The target is an RNA polymerase sigma-70 factor from Rhodospirillales, possibly just one domain of it. Sigma factors direct bacterial RNA polymerase to promoters.

Target sequence: MQSGTPETDAALLRRIKAGDAAATALLVDQYLDRIVSYAFRMLSDRAEAEDVAQDTFIRLWRNLDKWRAEAPLIHWLHRVAYNLCIDRLRKKKPVSLEVTGEPADPFQNPAAALLGVELSEAVRAAIEELPDRQRAAIVFVHQEGMGNIETAAIMEISVEAVESLLSRGRRALRKSLAALRPELEGEI

The binder is a nanobody, starting from: QVQLVESGGGLVQPGGSLRLSCVASGFDISFFTWNWFRQAPGKEREFVAGVELGFFLLYYADSVKGRFTVSRDDAKNTVYLQMNSLKPEDTGVYYCKRNMFFWKRALWGQGTQVTVSS

The site is mostly helical. It includes a largely charged face from D33 to R46, a stretch around L119, S120 and V123, a patch near H142, and the region from R170 to E185, which ends in a loop. The nanobody initially meets the charged face mainly with CDR1 and CDR3, and the rest mainly with CDR2.

All structures and binding effects here are computed, and none is measured. Numbering runs sequentially along each chain, with no antibody scheme, and mutations are always in the binder.

## Design 1: L58Y, F102D

Against the starting design, the L58Y/F102D variant loses heavily on predicted affinity. Originally, binder L58 makes a backbone hydrogen bond with target E183, while binder F102 rests against target F40 and R46. The variant has no reliable pose. Putting a charge beside an aromatic ring may be costly, but either mutation could be responsible.

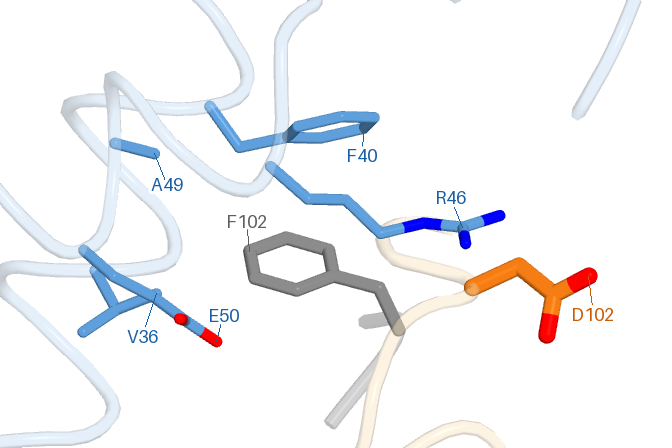
F102D near target F40, R46 and E50, with the old side chain gray, the new one orange and target residues blue. In every panel, a dashed line is a polar contact in that particular model; some don't hold up in repeat predictions, and the text doesn't count them.

## Design 2: F31I, F101Y, F102Y

From what the model says, F31I with F101Y and F102Y likely enhances binding over the start. Binder residue 31 keeps target R34 and trades E144 for D33 and S37. Residue 101 exchanges contact with target S37 and F40 for a hydrogen bond to R41. Y102 keeps the old contacts and adds target R124.

Tyrosine retains the ring and adds a hydroxyl, which plausibly suits this polar face, though the credit cannot be divided. All three mutations carry forward.

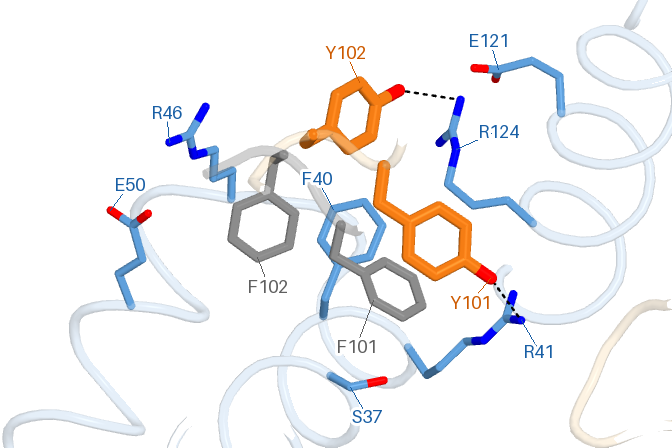
F101Y and F102Y among target S37, F40, R41, R46 and R124.

## Design 3: F55I, L57N

With F55I and L57N, the interaction is predicted to be strongly disfavoured relative to design 2. Binder F55 only grazes target E185, whereas L57 nestles among target V123, L177, P182 and L184. No dependable pose emerges. A polar amide in that greasy pocket is my main suspect, although F55I may contribute.

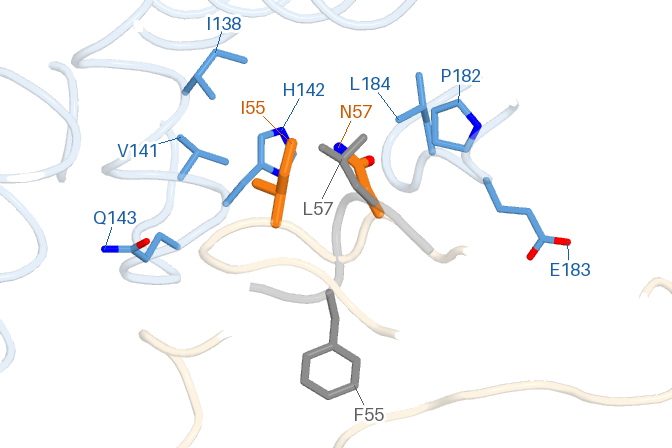
L57N and F55I, overlaid on the earlier pose, near target H142, P182 and L184.

## Design 4: I31N, G54D, Y59F

The I31N/G54D/Y59F variant falls far behind design 2 on predicted affinity. Beforehand, binder I31 touches target D33, R34 and S37, G54 skims H142 and Q143, and Y59 lies against L119, V123, L180 and P182. The model cannot place the variant with confidence. Aspartate might crowd the glycine's spot, or asparagine might fit less well than isoleucine, but nothing separates the three mutations.

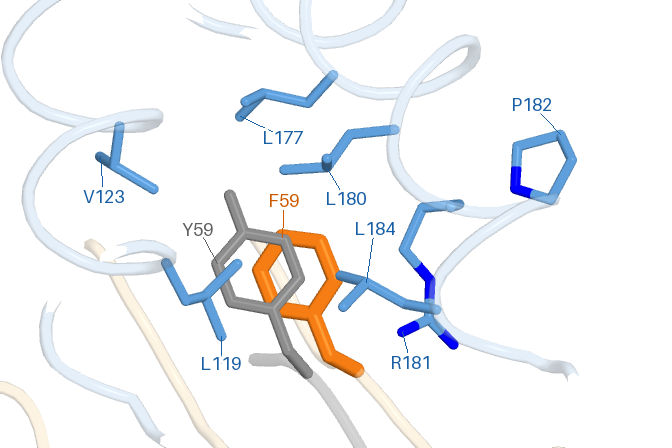
Y59F beside target L119, V123, L180 and P182.

## Design 5: T33G

The model suggests that T33G strengthens binding over design 2. Binder T33 hydrogen-bonds to target S120, while glycine makes no lasting contact. Instead, the backbone of binder M100 bonds to S120, and I31 reaches target Q143. Binder Y101 loses its bond to target R41.

Removing the side chain may let the neighbouring loops settle better, so an existing hydrogen bond is not always worth keeping. T33G carries forward.

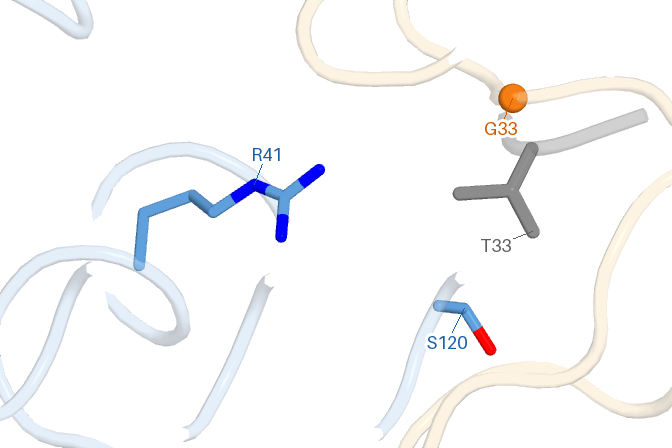
T33G near target R41 and S120.

## Design 6: G50T

Under G50T, the interaction is expected to be much less favourable than in design 5. Threonine turns a glancing contact with target L119 into a firm one, and binder F56 gains target L173 while N99 bonds to S120. However, binder E52 loses target L119, L58 loses its packing against E183, and I31 loses Q143. I infer that even this small branched side chain displaces its neighbours.

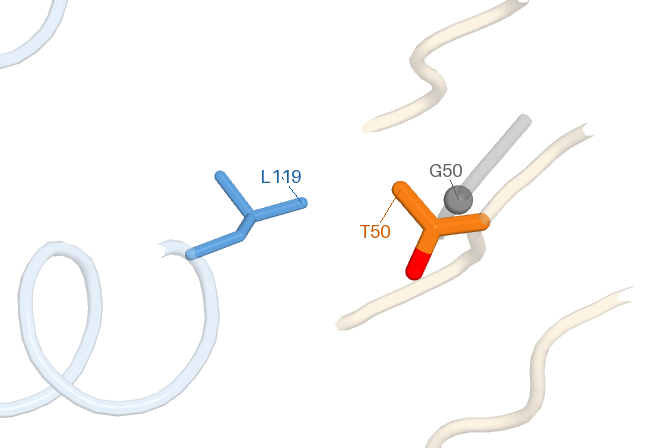
G50T next to target L119.

## Design 7: L58I, Y59F

Against design 5, the L58I/Y59F variant wins on predicted affinity. Binder residue 58 gives up its backbone bond with target E183 and now just brushes it. Residue 59 keeps target L119 and gains V123, but leaves L180, R181 and P182.

Dropping the hydroxyl may suit these hydrophobic neighbours, though the thinner contacts do not really explain the gain. Y59F is evidently tolerable here, pointing suspicion in design 4 toward the other mutations. Both changes carry forward.

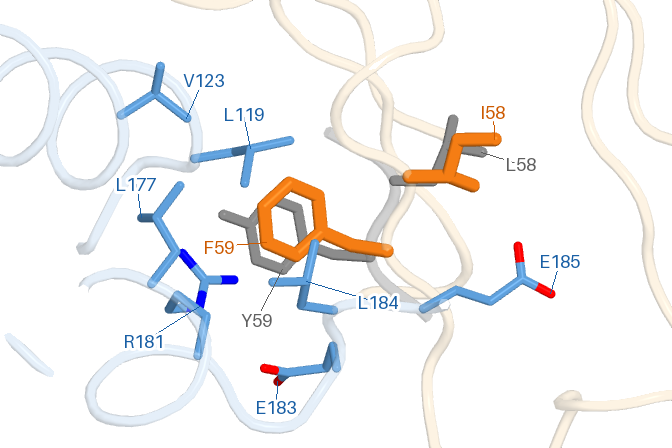
Y59F and L58I with target L119, V123 and E183.

## Design 8: E52H, I58M

According to the model, E52H with I58M likely weakens binding greatly compared with design 7. Binder H52 keeps target S120 and V123 and adds L119, but the salt bridge to R41 disappears. M58 restores the backbone bond with target E183 and reaches E185. The pose moves, and binder Y101 hydrogen-bonds to target S37. The lost charge pair is a plausible cause, though it is not isolated.

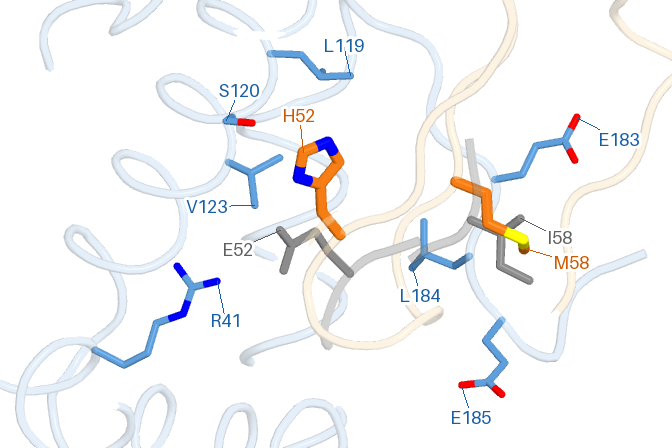
E52H and I58M with target R41, S120, V123, E183 and E185.

## Design 9: L57G

With L57G, the interaction is predicted to be heavily disfavoured relative to design 7. Binder L57 sits among target V123, L177 and L184, and without it there is no trustworthy pose. Glycine would empty the pocket and loosen the loop. This single mutation supports the idea from design 3 that position 57 needs hydrophobic bulk.

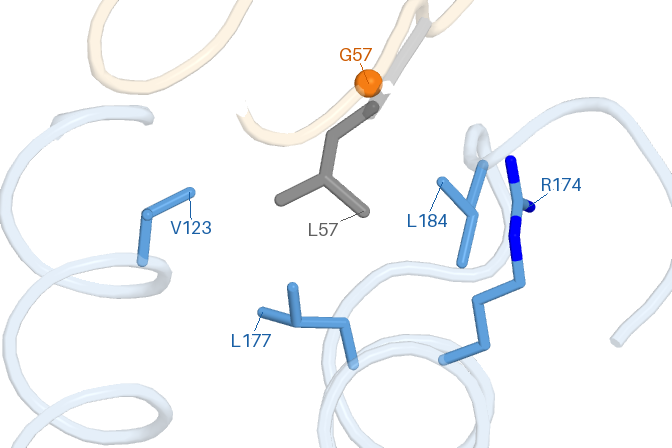
L57G, overlaid on the earlier pose, near target V123, L177 and L184.

## Design 10: F27Y, Y102N

The F27Y/Y102N variant trails design 7 on predicted affinity. Binder residue 27 has no stable target contact in either form. Residue 102 leaves target F40 and R46 for E121, and binder W103 loses target S37. Contacts gained by binder I58 and Y101 apparently do not compensate. Losing the ring at 102 seems the likelier cause, since asparagine cannot cover the same surface.

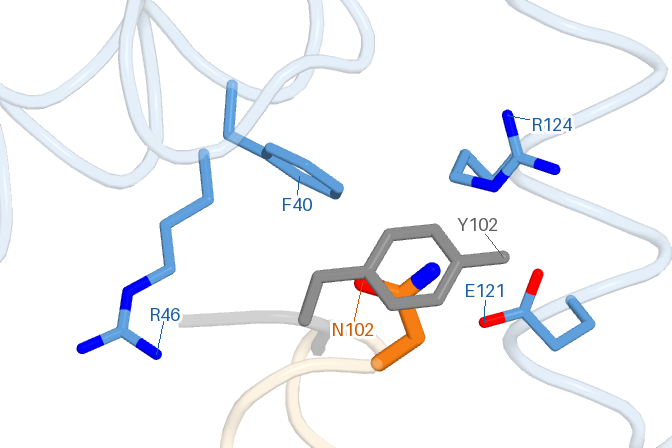
Y102N among target F40, R46, E121 and R124.

## Design 11: L57M, F59H, Y102Q

The model indicates that L57M with F59H and Y102Q sharply diminishes binding compared with design 7. The binder shifts, with M57 keeping target V123 and L177 but losing L184, and H59 keeping only L119. Q102 leaves target F40 and R46 and finds no steady partner. Replacing hydrophobic ring surface with more polar groups at 59 and 102 could explain this, so methionine cannot be judged here.

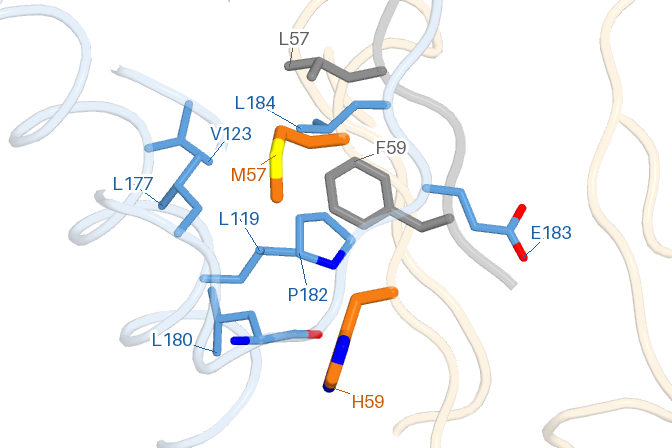
L57M and F59H near target L119, V123, L177 and L184.

## Design 12: I58V, F59S

Under I58V and F59S, the interaction is expected to be less favourable than in design 7. Binder V58 loses even the light touch on target E183, and S59 keeps L119 but loses V123. Binder L57 also slips off target L177, while I31 and L53 make new contacts with Q143. The smaller side chains probably leave the hydrophobic surface underfilled.

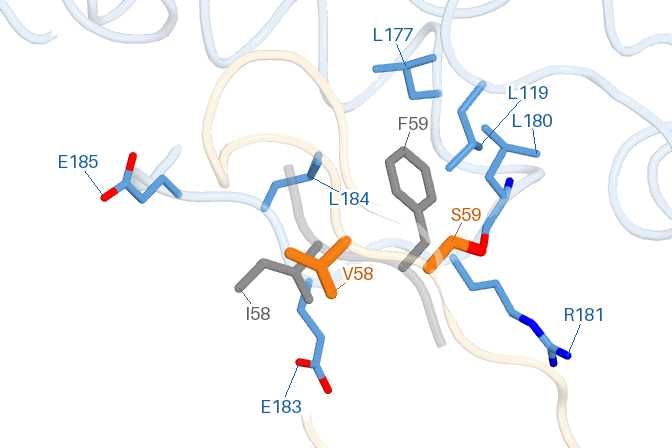
F59S and I58V near target L119, L177 and E183.

## Design 13: S30T, E52V, I58M

Against design 7, the S30T/E52V/I58M variant loses by a wide margin on predicted affinity. Binder residue 30 grazes target Q143 either way. V52 keeps target V123 but loses S120 and the R41 salt bridge. As in design 8, binder M58 engages target E183 and E185, and Y101 bonds to S37.

Both replacements of E52 remove its charge, which suggests that the salt bridge matters. Both also come with I58M, so that remains an inference.

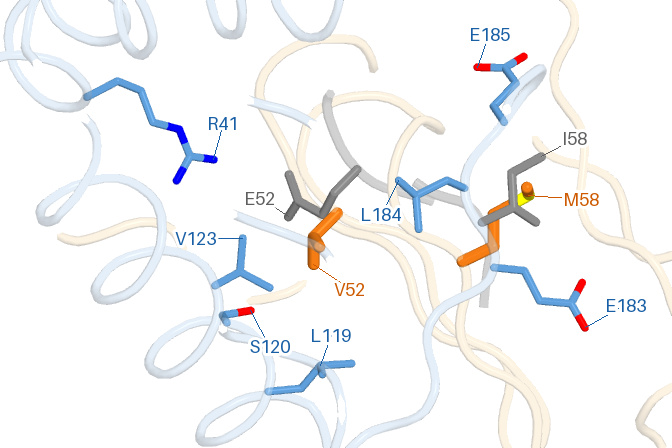
I58M and E52V with target R41, V123, E183 and E185.

## Design 14: I31V, F56M

From the model, I31V with F56M likely reduces binding relative to design 7. Binder V31 keeps target R34 and S37 but loses D33 and Q143. M56 retains target H142 and R170, adding I138, L173 and a backbone bond with E185. A flat ring may suit histidine and arginine better than a flexible chain does, or the shorter valine may be the problem.

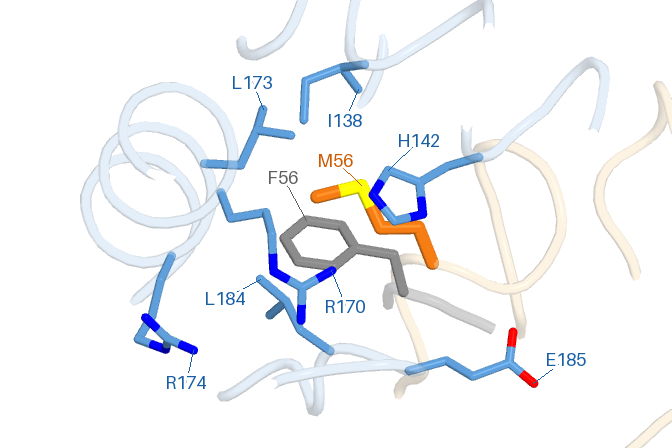
F56M among target I138, H142, R170, L173 and E185.

## Design 15: V51F

With V51F, the interaction is predicted to be essentially unaffected. Neither side chain makes sustained contact with the target, although binder Y101 gains target S120. The extra bulk seems to add nothing useful, and design 7 remains the best design so far.

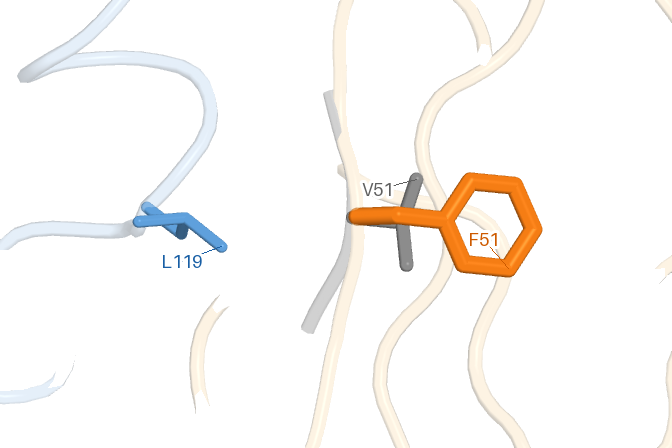
V51F with target L119.

## Design 16: L57M, I58H

Against design 7, the L57M/I58H variant comes out ahead on predicted affinity. Binder M57 keeps target L177 and L184 and trades V123 for L173 and P182. H58 lies against target E183 and recovers the backbone bond. Elsewhere, binder F32 gains target D33, L53 gains Q143, and Y101 gains S120.

Flexible methionine may reach further into the pocket, while histidine offers a polar ring beside glutamate. Neither is tested alone, and both carry forward.

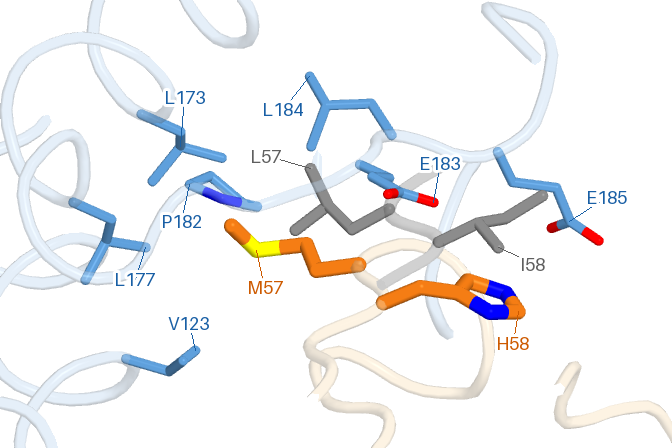
L57M and I58H with target L173, L177, P182, E183 and L184.

## Design 17: F56N, H58T

The model suggests that F56N with H58T greatly weakens binding compared with design 16. Binder F56 contacts target H142, R170, L184 and E185, and positions 56 and 58 form backbone bonds with target E185 and E183, respectively. The variant has no convincing pose. Backbone bonds need no particular side chain, but the rings may help hold this segment in place.

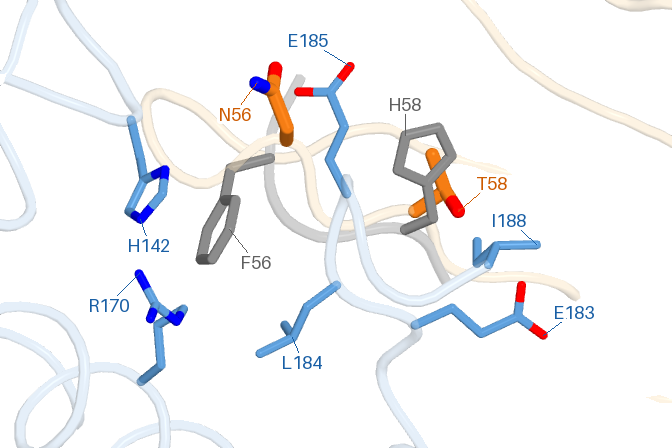
F56N and H58T, overlaid on the earlier pose, near target H142, R170, E183 and E185.

## What this target wants

Design 16 is the best overall and is predicted to bind far better than the start, with a confidently modelled interface. It carries F31I, T33G, L57M, L58H, Y59F, F101Y and F102Y.

Final sequence: QVQLVESGGGLVQPGGSLRLSCVASGFDISIFGWNWFRQAPGKEREFVAGVELGFFMHFYADSVKGRFTVSRDDAKNTVYLQMNSLKPEDTGVYYCKRNMYYWKRALWGQGTQVTVSS

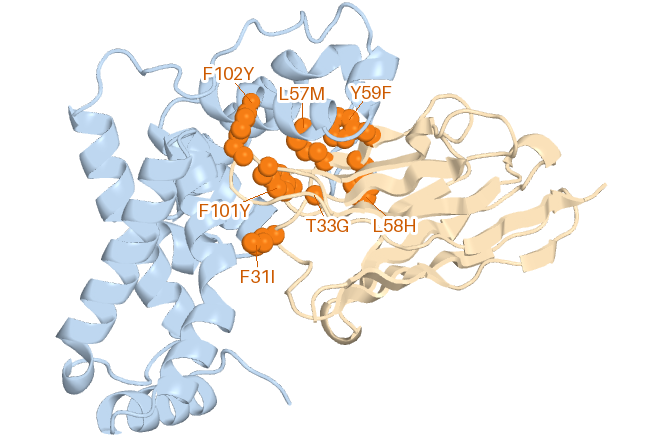
The whole final complex, with the target pale blue, the binder pale orange and the changed side chains as orange spheres.

The predictions favour a hydrophobic anchor in CDR2: leucine or methionine at 57 against target L177 and L184, with phenylalanine at 56 by H142 and R170 and at 59 by L119 and V123. Histidine fits at 58, where the backbone pairs with target E183.

On the charged face, they favour binder E52 opposite target R41, isoleucine at 31, and tyrosines at 101 and 102, the latter against target F40. Binder W103 and the salt bridge from K104 to target D33 also contribute contacts, but are never varied.

The single mutations favour glycine over threonine at binder positions 33 and 50, and warn against emptying position 57. With less certainty, since those mutations come in groups, avoid removing the charge at 52, making 57 polar, or replacing the rings at 56, 59 and 102 with smaller or non-aromatic side chains.